Researcher: How does a helical binder cover a site where oily side chains on strands sit beside polar loops and acidic groups? The target is elongation factor P from Oomycota, possibly just one domain of it.

Target sequence: MALDIDGKIYRVTKHQHVKPGKGGAYTQVEMKEIKTGNKINRRFRAAESVQKAPLGPDQFFQFLYHEGNKLVLMHNSTFEQMEVPRDLFSERQLDFLLEGMTLTLQIVEGDVLWANMPENVTLAVTKTTAKGVADTALSVKDATLENGAVVKVPLFIEVGNQVRIATEDGSYVDKL

Starting binder: SEEEIKEILLEIVEILKKILRKLLKIAMEEFQEYKEENPDEDPEDIEEVQEEFRKRVAAIHYQLRELRKLRVMLAQ

Modelled complex:
């Protein structure tokens, strides 16, 4: 999420809704100015109007490979190469980053404001407990996927099934 | 022994991954050189070269994904 405050563009990094006993509710926001990297904290009251930054269109890059602490990307249309820090994503998200996967980037003034993986990835289950072996009192079990990641899946999932996984946290979405 | 064979196969998988990554870097460098040497080329001619390059990249990525699956299977 990006805000335009007095002509400066900020990326919201953290927010918390607060309901104190006095003074009414507010949202505490931590944000980073994209040009300087300066971090600031600010409160917004429920009635306070805040301008979202007007952004250009998203740009689409495909992931090529890791190089050190960087992700090497290629623009889908122009084929220009770009390196971005791998810490744009959590380690869990990186478990689901596959070669050739399209990333959606918002770039402002040459800097990456944010980057998104596809919401879901579909992967085959290579190892899990058999359907009739698991304790039926449990609602989920571990499954190892073809990329090596381990996720929680419903008990009815078997080896060979393809499952859709949310890339943000590795949660099970559904079976194909 | 079966364990020694698995370890050798895992080493081969790692070598093949390094080779495929190098081939990808070479393909990227070749395409970049093409663009630099042909800055005024017609869009249709550029698009044909881009499509061939895209297919090379896709094939290498497919093979890298298959090697990852094999590595996971061998490590079980």
């Amino acid at each position: 999420m990006a805000l335009d405050i007095d002509g400066k563009i900020y990326r919201v990094t953290k927010h918390q809704h607060v309901k104190p006993g006095k003074g009414g509710a507010y949202t505490q926001v931590e944000m980073k100015e994209i040009k300087t990297g300066n971090k600031i904290n600010r409160r917004f009251r429920a009635a306070e109007s805040v301008q979202k930054a007007p952004l250009g269109p998203d740009q689409f890059f495909q992931f090529l490979y890791h190089e050190g602490n960087k992700l090497v990307l290629m623009h889908n249309s122009t084929f220009e190469q770009m390196e971005v820090p791998r810490d744009l994503f959590s380690e869990r998200q990186l478990d689901f980053l596959l070669e050739g996967m399209t990333l959606t980037l918002q770039i402002v003034e040459g800097d990456v404001l944010w980057a998104n993986m596809p919401e879901n990835v579909t992967l085959a289950v290579t190892k899990t407990t058999a359907k009739g072996v698991a304790d039926t009192a449990l609602s989920v079990k571990d499954a190892t996927l073809e990329n090596g990641a381990v996720v929680k899946v419903p008990l009815f999932i078997e080896v060979g099934n393809q499952v859709r996984i949310a890339t943000e946290d590795g949660s099970y979405v559904d079976k194909l | 022994s079966e364990e020694e064979i698995k370890e050798i196969l895992l080493e081969i998988v790692e070598i093949l991954k390094k080779i495929l990554r190098k081939l990808l870097k070479i393909a990227m460098e070749e395409f970049q050189e093409y663009k630099e040497e042909n800055p005024d080329e017609d869009p249709e001619d550029i698009e044909e070269v881009q499509e061939e390059f895209r297919k090379r990249v896709a094939a290498i990525h497919y093979q890298l994904r298959e090697l990852r699956k094999l590595r996971v299977m061998l490590a079980q």

Modeller: It has to bury the oily groups while leaving polar ones a partner or access to water. The binder's first helix lies against target L64, Y65, M74 and F79, and its second runs from F79 past E99 to E146. All structures and binding effects here are computed, with no experimental measurements behind them.

Researcher: Call the best binder so far the template. What do L64→Y and R65→I do in its second helix?

Modeller: Computed binding is about the same, so the template stays. Tyrosine rests on target E99 as leucine does, while isoleucine gives up arginine's hydrogen bond to that residue's backbone. The salt bridge to E99 passes from binder R68 to R21, which may help compensate.

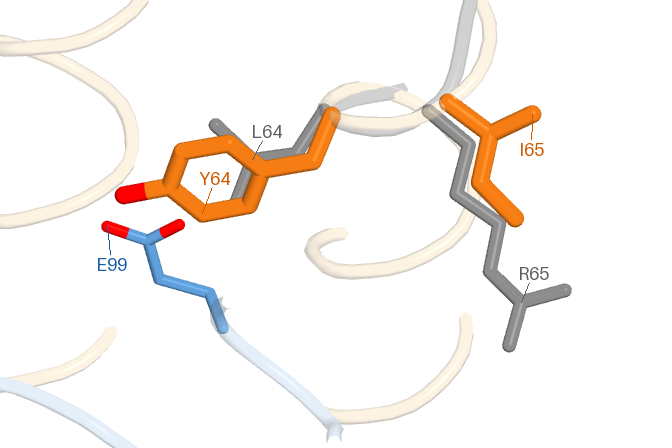
R65→I and L64→Y near target E99, with the old binder laid onto the new pose; old side chains are gray, new ones orange and target residues blue. Only one of the repeated predictions is pictured each time, with dashes for its possible hydrogen bonds; only those that persist from model to model count as bonds in the text.

Researcher: And E41→A with F53→T?

Modeller: The modelled interaction gets much stronger, and this mutant becomes the template. Loop position 41 has no steady target contact either way. At 53, phenylalanine covers target M74 and F79, whereas threonine touches only F79. Binder V57 now reaches M74, and Q32 and Q50 hydrogen-bond to the backbone of target T78 and S77. Less bulk may let the helices settle better, but neither replacement is isolated.

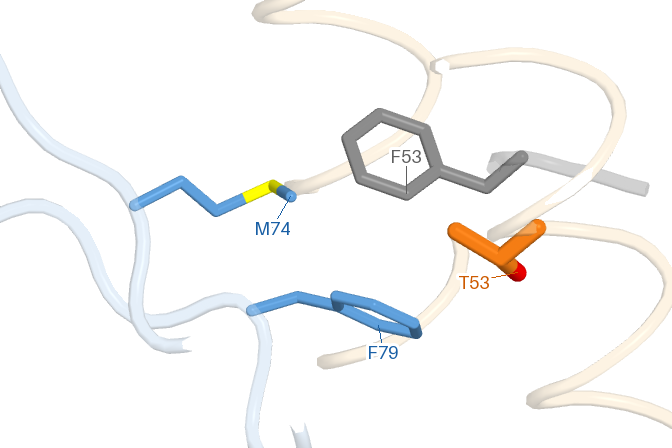
F53→T beside target M74 and F79.

Researcher: What about M28→E, in the first helix?

Modeller: It is predicted to strengthen binding and is carried forward. Methionine lies against target L64, M74, F79 and Q81. Glutamate leaves the first two, lies along F79, E80 and Q81, and hydrogen-bonds to the Q81 backbone. Binder L24 also gains a backbone hydrogen bond to Q81. Polar pairing along this strand probably outweighs the lost oily contact.

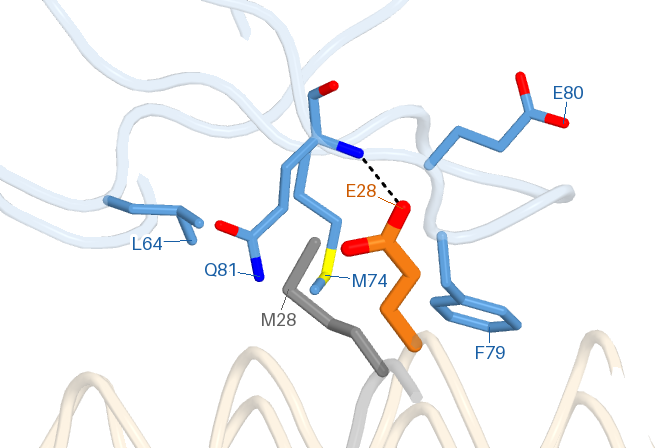
M28→E among target L64, M74, F79, E80 and Q81.

Researcher: Suppose the second helix takes R54→V and R65→M.

Modeller: Computed binding goes down, and the template is unchanged. Valine sits against target F79, which R54 only grazes, along with N76. Methionine touches target N147, abandoning arginine's contacts with L98 and E99 and its backbone hydrogen bond. That bond also disappears in the R65→I mutant without an evident penalty, so it may not be the cause.

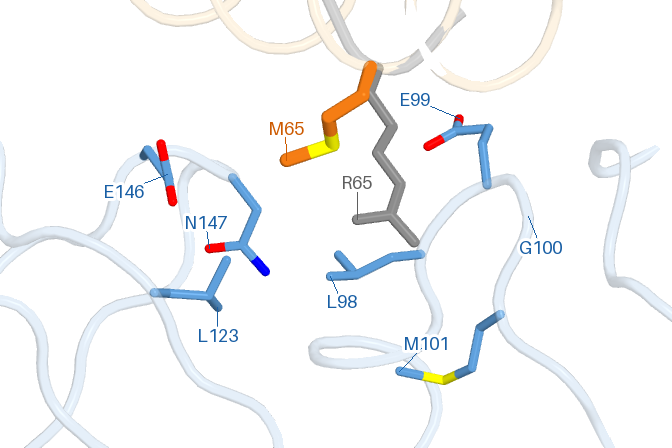
R65→M with target L98, E99, E146 and N147.

Researcher: How do L64→S, R68→S and M73→R fare together?

Modeller: The modelled interaction gets stronger, making this the new template. Binder S64 still touches target E99. S68 hydrogen-bonds to E99, replacing arginine's salt bridge there and its contacts with L97 and N147, while binder K17 gains a salt bridge to E99. Position 73 makes no steady contact before or after. Small hydroxyl groups may leave the carboxylate room to meet the lysine, though the credit belongs to the set.

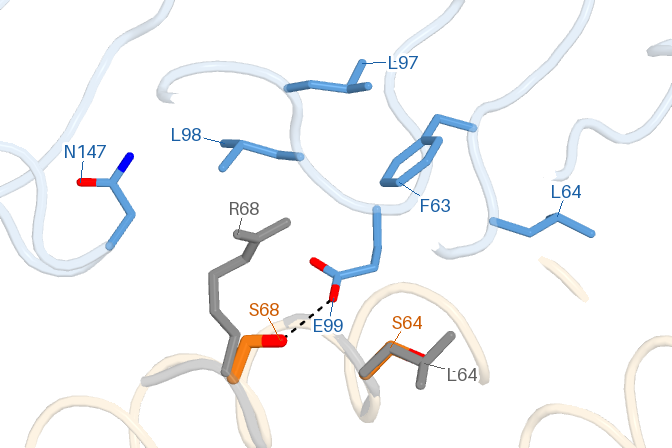
R68→S and L64→S near target L97, E99 and N147.

Researcher: What follows from H61→I and A75→K?

Modeller: Predicted binding hardly moves, so neither is kept. Histidine hydrogen-bonds to target Q62 and touches E99 and G100. Isoleucine trades that bond for contact with target L64, plausibly an even exchange. Position 75, near the binder's end, has no steady contact with either side chain.

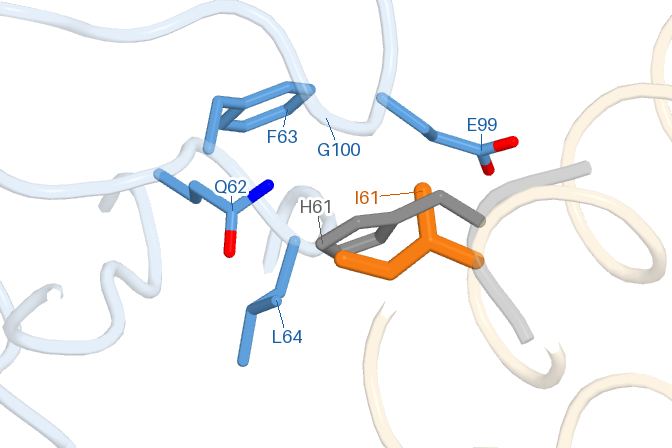
H61→I among target Q62, L64, E99 and G100.

Researcher: And H61→L alone?

Modeller: Computed binding holds level, and histidine stays. Leucine meets target L64 and G100 without the Q62 bond, and binder S64 gains a hydrogen bond to E99. This spot between oily and polar groups seems to accept either kind of contact.

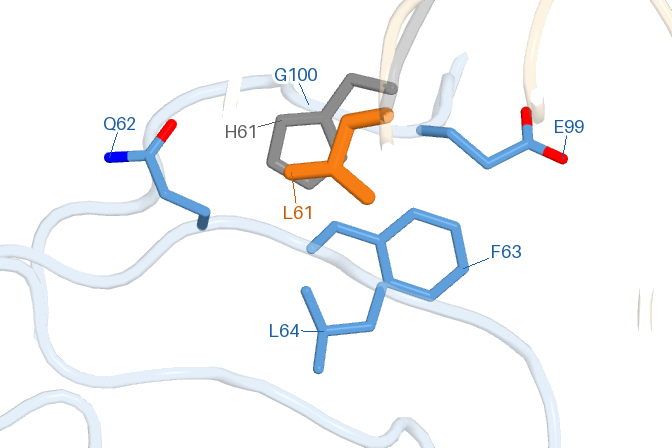
H61→L among target Q62, L64, E99 and G100.

Researcher: What happens with R21→E and R54→L, one in each helix?

Modeller: They are predicted to weaken binding sharply and are dropped. In the template, R21 leans on target Y65, while R54 now lies against F79 and hydrogen-bonds to the N76 backbone. The mutant has no reliable placement, so its contacts cannot be read. Replacing positive charges with acidic and neutral groups may suit this acidic surface poorly.

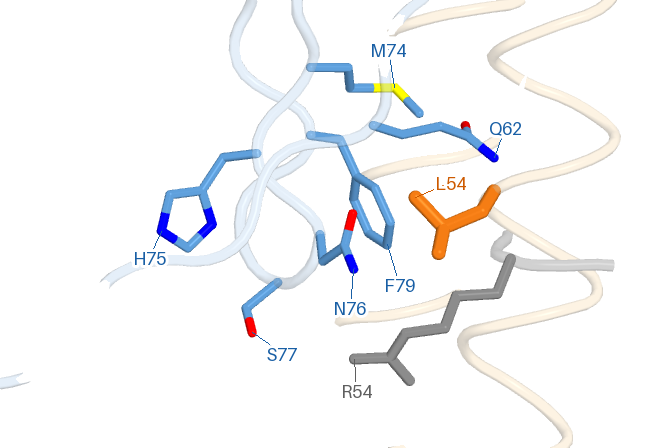
R54→L near target M74, N76, S77 and F79.

Researcher: Toward the end of the second helix, what does V72→S do?

Modeller: It makes no appreciable difference to computed binding and is not adopted. Valine touches target N147 and G148; serine instead hydrogen-bonds to the N147 backbone. This edge apparently tolerates either.

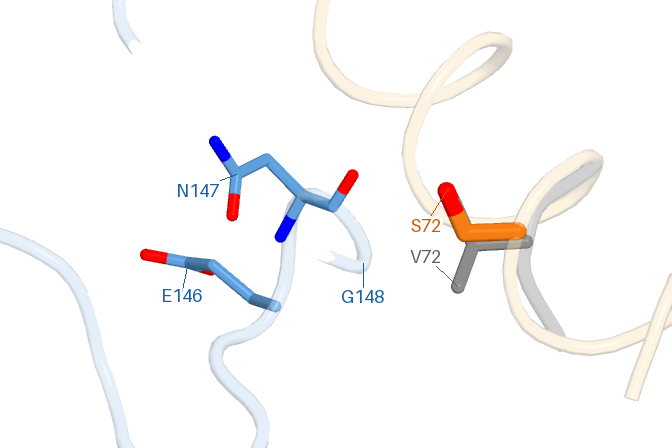
V72→S beside target E146, N147 and G148.

Researcher: Consider L24→I, R54→I and S68→N.

Modeller: The modelled interaction gets far weaker, so the template stands. The binder sits differently. Position 24 loses target L64, M74 and the Q81 bond, merely brushing F79. I54 touches target Q62, M74 and N76 without arginine's hydrogen bond, and N68 loses the bond to E99. Isoleucine's branching near the backbone might disturb the fit, but the shifted pose obscures which replacement matters.

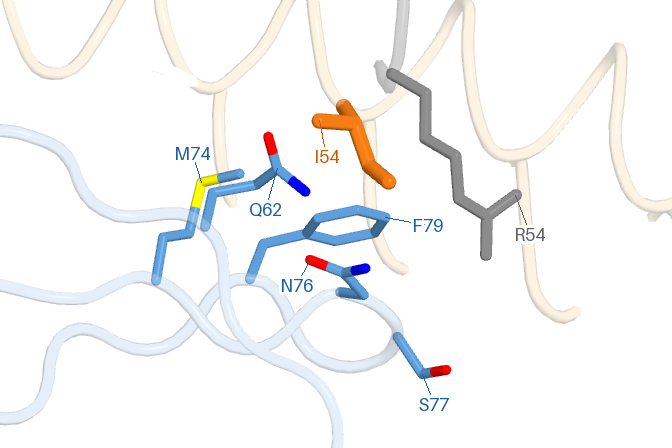
R54→I with target Q62, M74, N76 and F79.

Researcher: How about K25→R, Q32→W and V72→A?

Modeller: Predicted binding is essentially unchanged, and so is the template. R25 makes fuller contact with target Q81 than lysine does. W32 preserves the hydrogen bond to the T78 backbone and adds packing on T78 and E80, while A72 keeps N147 but loses G148. Binder L24 loses its Q81 bond and E28 its packing there, perhaps cancelling the gains.

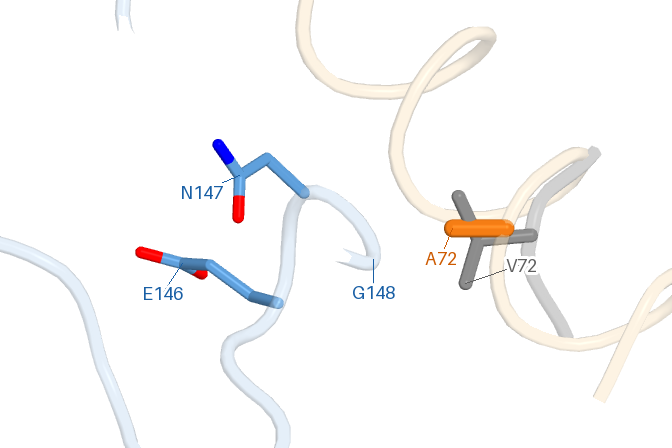
V72→A beside target E146, N147 and G148.

Researcher: What of R21→N, F31→Y and R54→K?

Modeller: Computed binding stays about where it is, and none is carried forward. N21 still touches target Y65, and Y31 covers T78 and F79 as phenylalanine does. K54 keeps F79 but loses the N76 bond. Neither that bond nor a positive charge at binder position 21 appears essential.

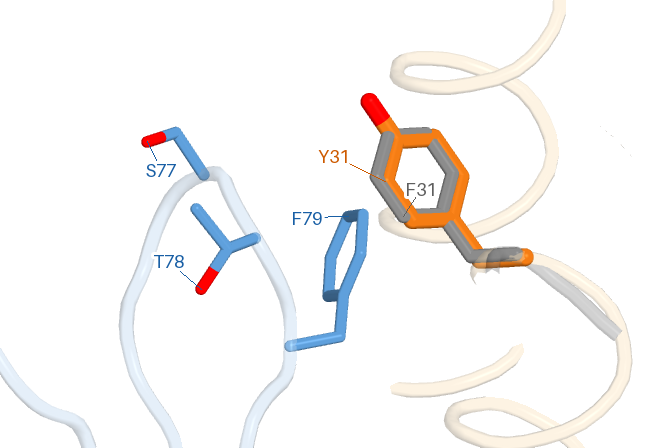
F31→Y beside target S77, T78 and F79.

Researcher: And F31→I, T53→E and H61→K?

Modeller: Computed binding goes down steeply, leaving the template in place. No trustworthy pose emerges. Binder F31 and T53 normally both touch target F79, and H61 bonds to Q62. Removing a ring and bringing a charge beside F79 could be costly, but lysine may contribute too.

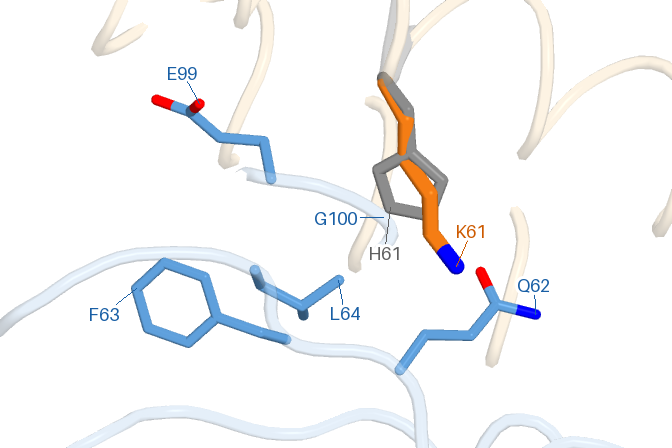
H61→K near target Q62, L64, E99 and G100, with the mutant laid onto the template's pose.

Researcher: What if Q32→K accompanies H61→L?

Modeller: The pair is predicted to weaken binding and is set aside. K32 loses glutamine's bond to the target T78 backbone, and L61 touches target L64 and E99 without bonding to Q62. Binder K17 leaves E99 for Y65 and H66, and binder L24 and E28 lose their Q81 bonds. Since H61→L alone is neutral, suspicion falls on Q32→K, at least in this pairing.

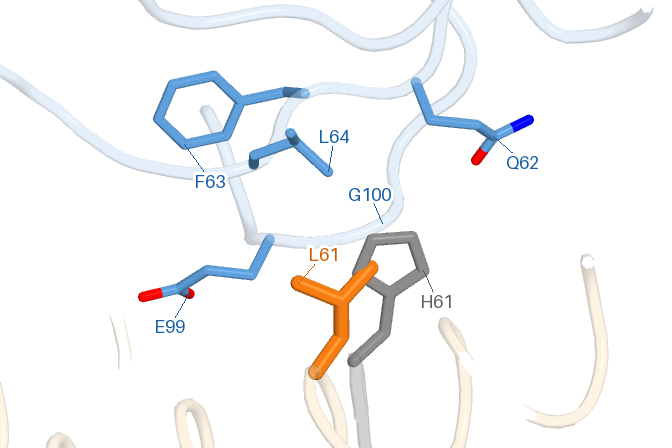
H61→L near target Q62, L64, E99 and G100.

Researcher: What do L24→N and F31→M do in the first helix?

Modeller: The modelled interaction is about as strong as before, so the template remains. N24 retains leucine's contacts with target L64 and M74 and the backbone bond to Q81. M31 keeps F79 but loses T78. Binder Q32 and R54 lose their hydrogen bonds, suggesting that the loss of Q32's bond does not by itself explain the Q32→K result.

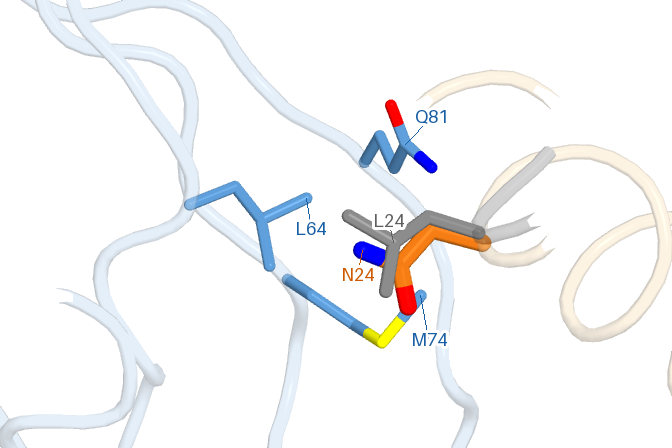
L24→N among target L64, M74 and Q81.

Researcher: Which design comes out best overall?

Modeller: The one carrying M28→E, E41→A, F53→T, L64→S, R68→S and M73→R. Its predicted binding is far stronger than the starting binder's, and its interface is modelled with confidence.

Final binder: SEEEIKEILLEIVEILKKILRKLLKIAEEEFQEYKEENPDADPEDIEEVQEETRKRVAAIHYQSRELSKLRVRLAQ

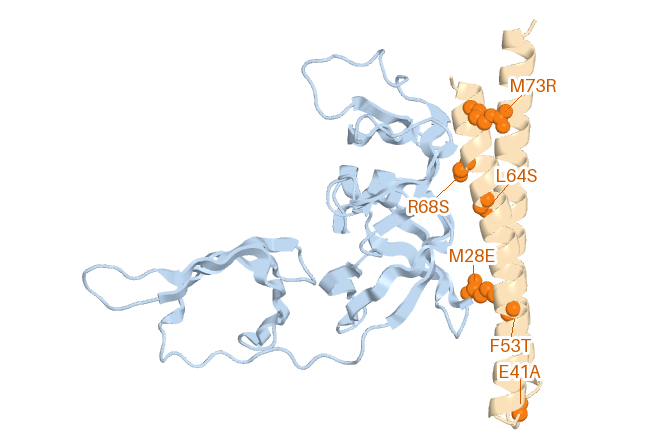
The final complex, with the target pale blue, the binder pale orange and side chains that differ from the start as orange spheres.

Researcher: What does this target want from a binder?

Modeller: The predictions favor surrounding target F79 with an aromatic or methionine at binder position 31, a small threonine at 53 and a long basic residue at 54. Binder L24 and V57 cover target M74, with asparagine also tolerated at 24. The clearest single gain is glutamate at binder position 28, bonding to the target Q81 backbone, while Q32 and Q50 pair with the neighbouring loop. Around target E99, the favored combination is serines at binder positions 64 and 68, with K17 and R65 nearby; binder K69 pairs with target E146. Binder position 61 accepts histidine, leucine or isoleucine, and 72 accepts several small residues.

The predictions argue against valine, leucine or isoleucine at binder position 54, and against lysine at 32. They also counsel caution with isoleucine at 24 or 31, glutamate at 21 or 53, lysine at 61, methionine at 65 and asparagine at 68. Each of these appears only alongside other replacements, so its individual cost remains uncertain.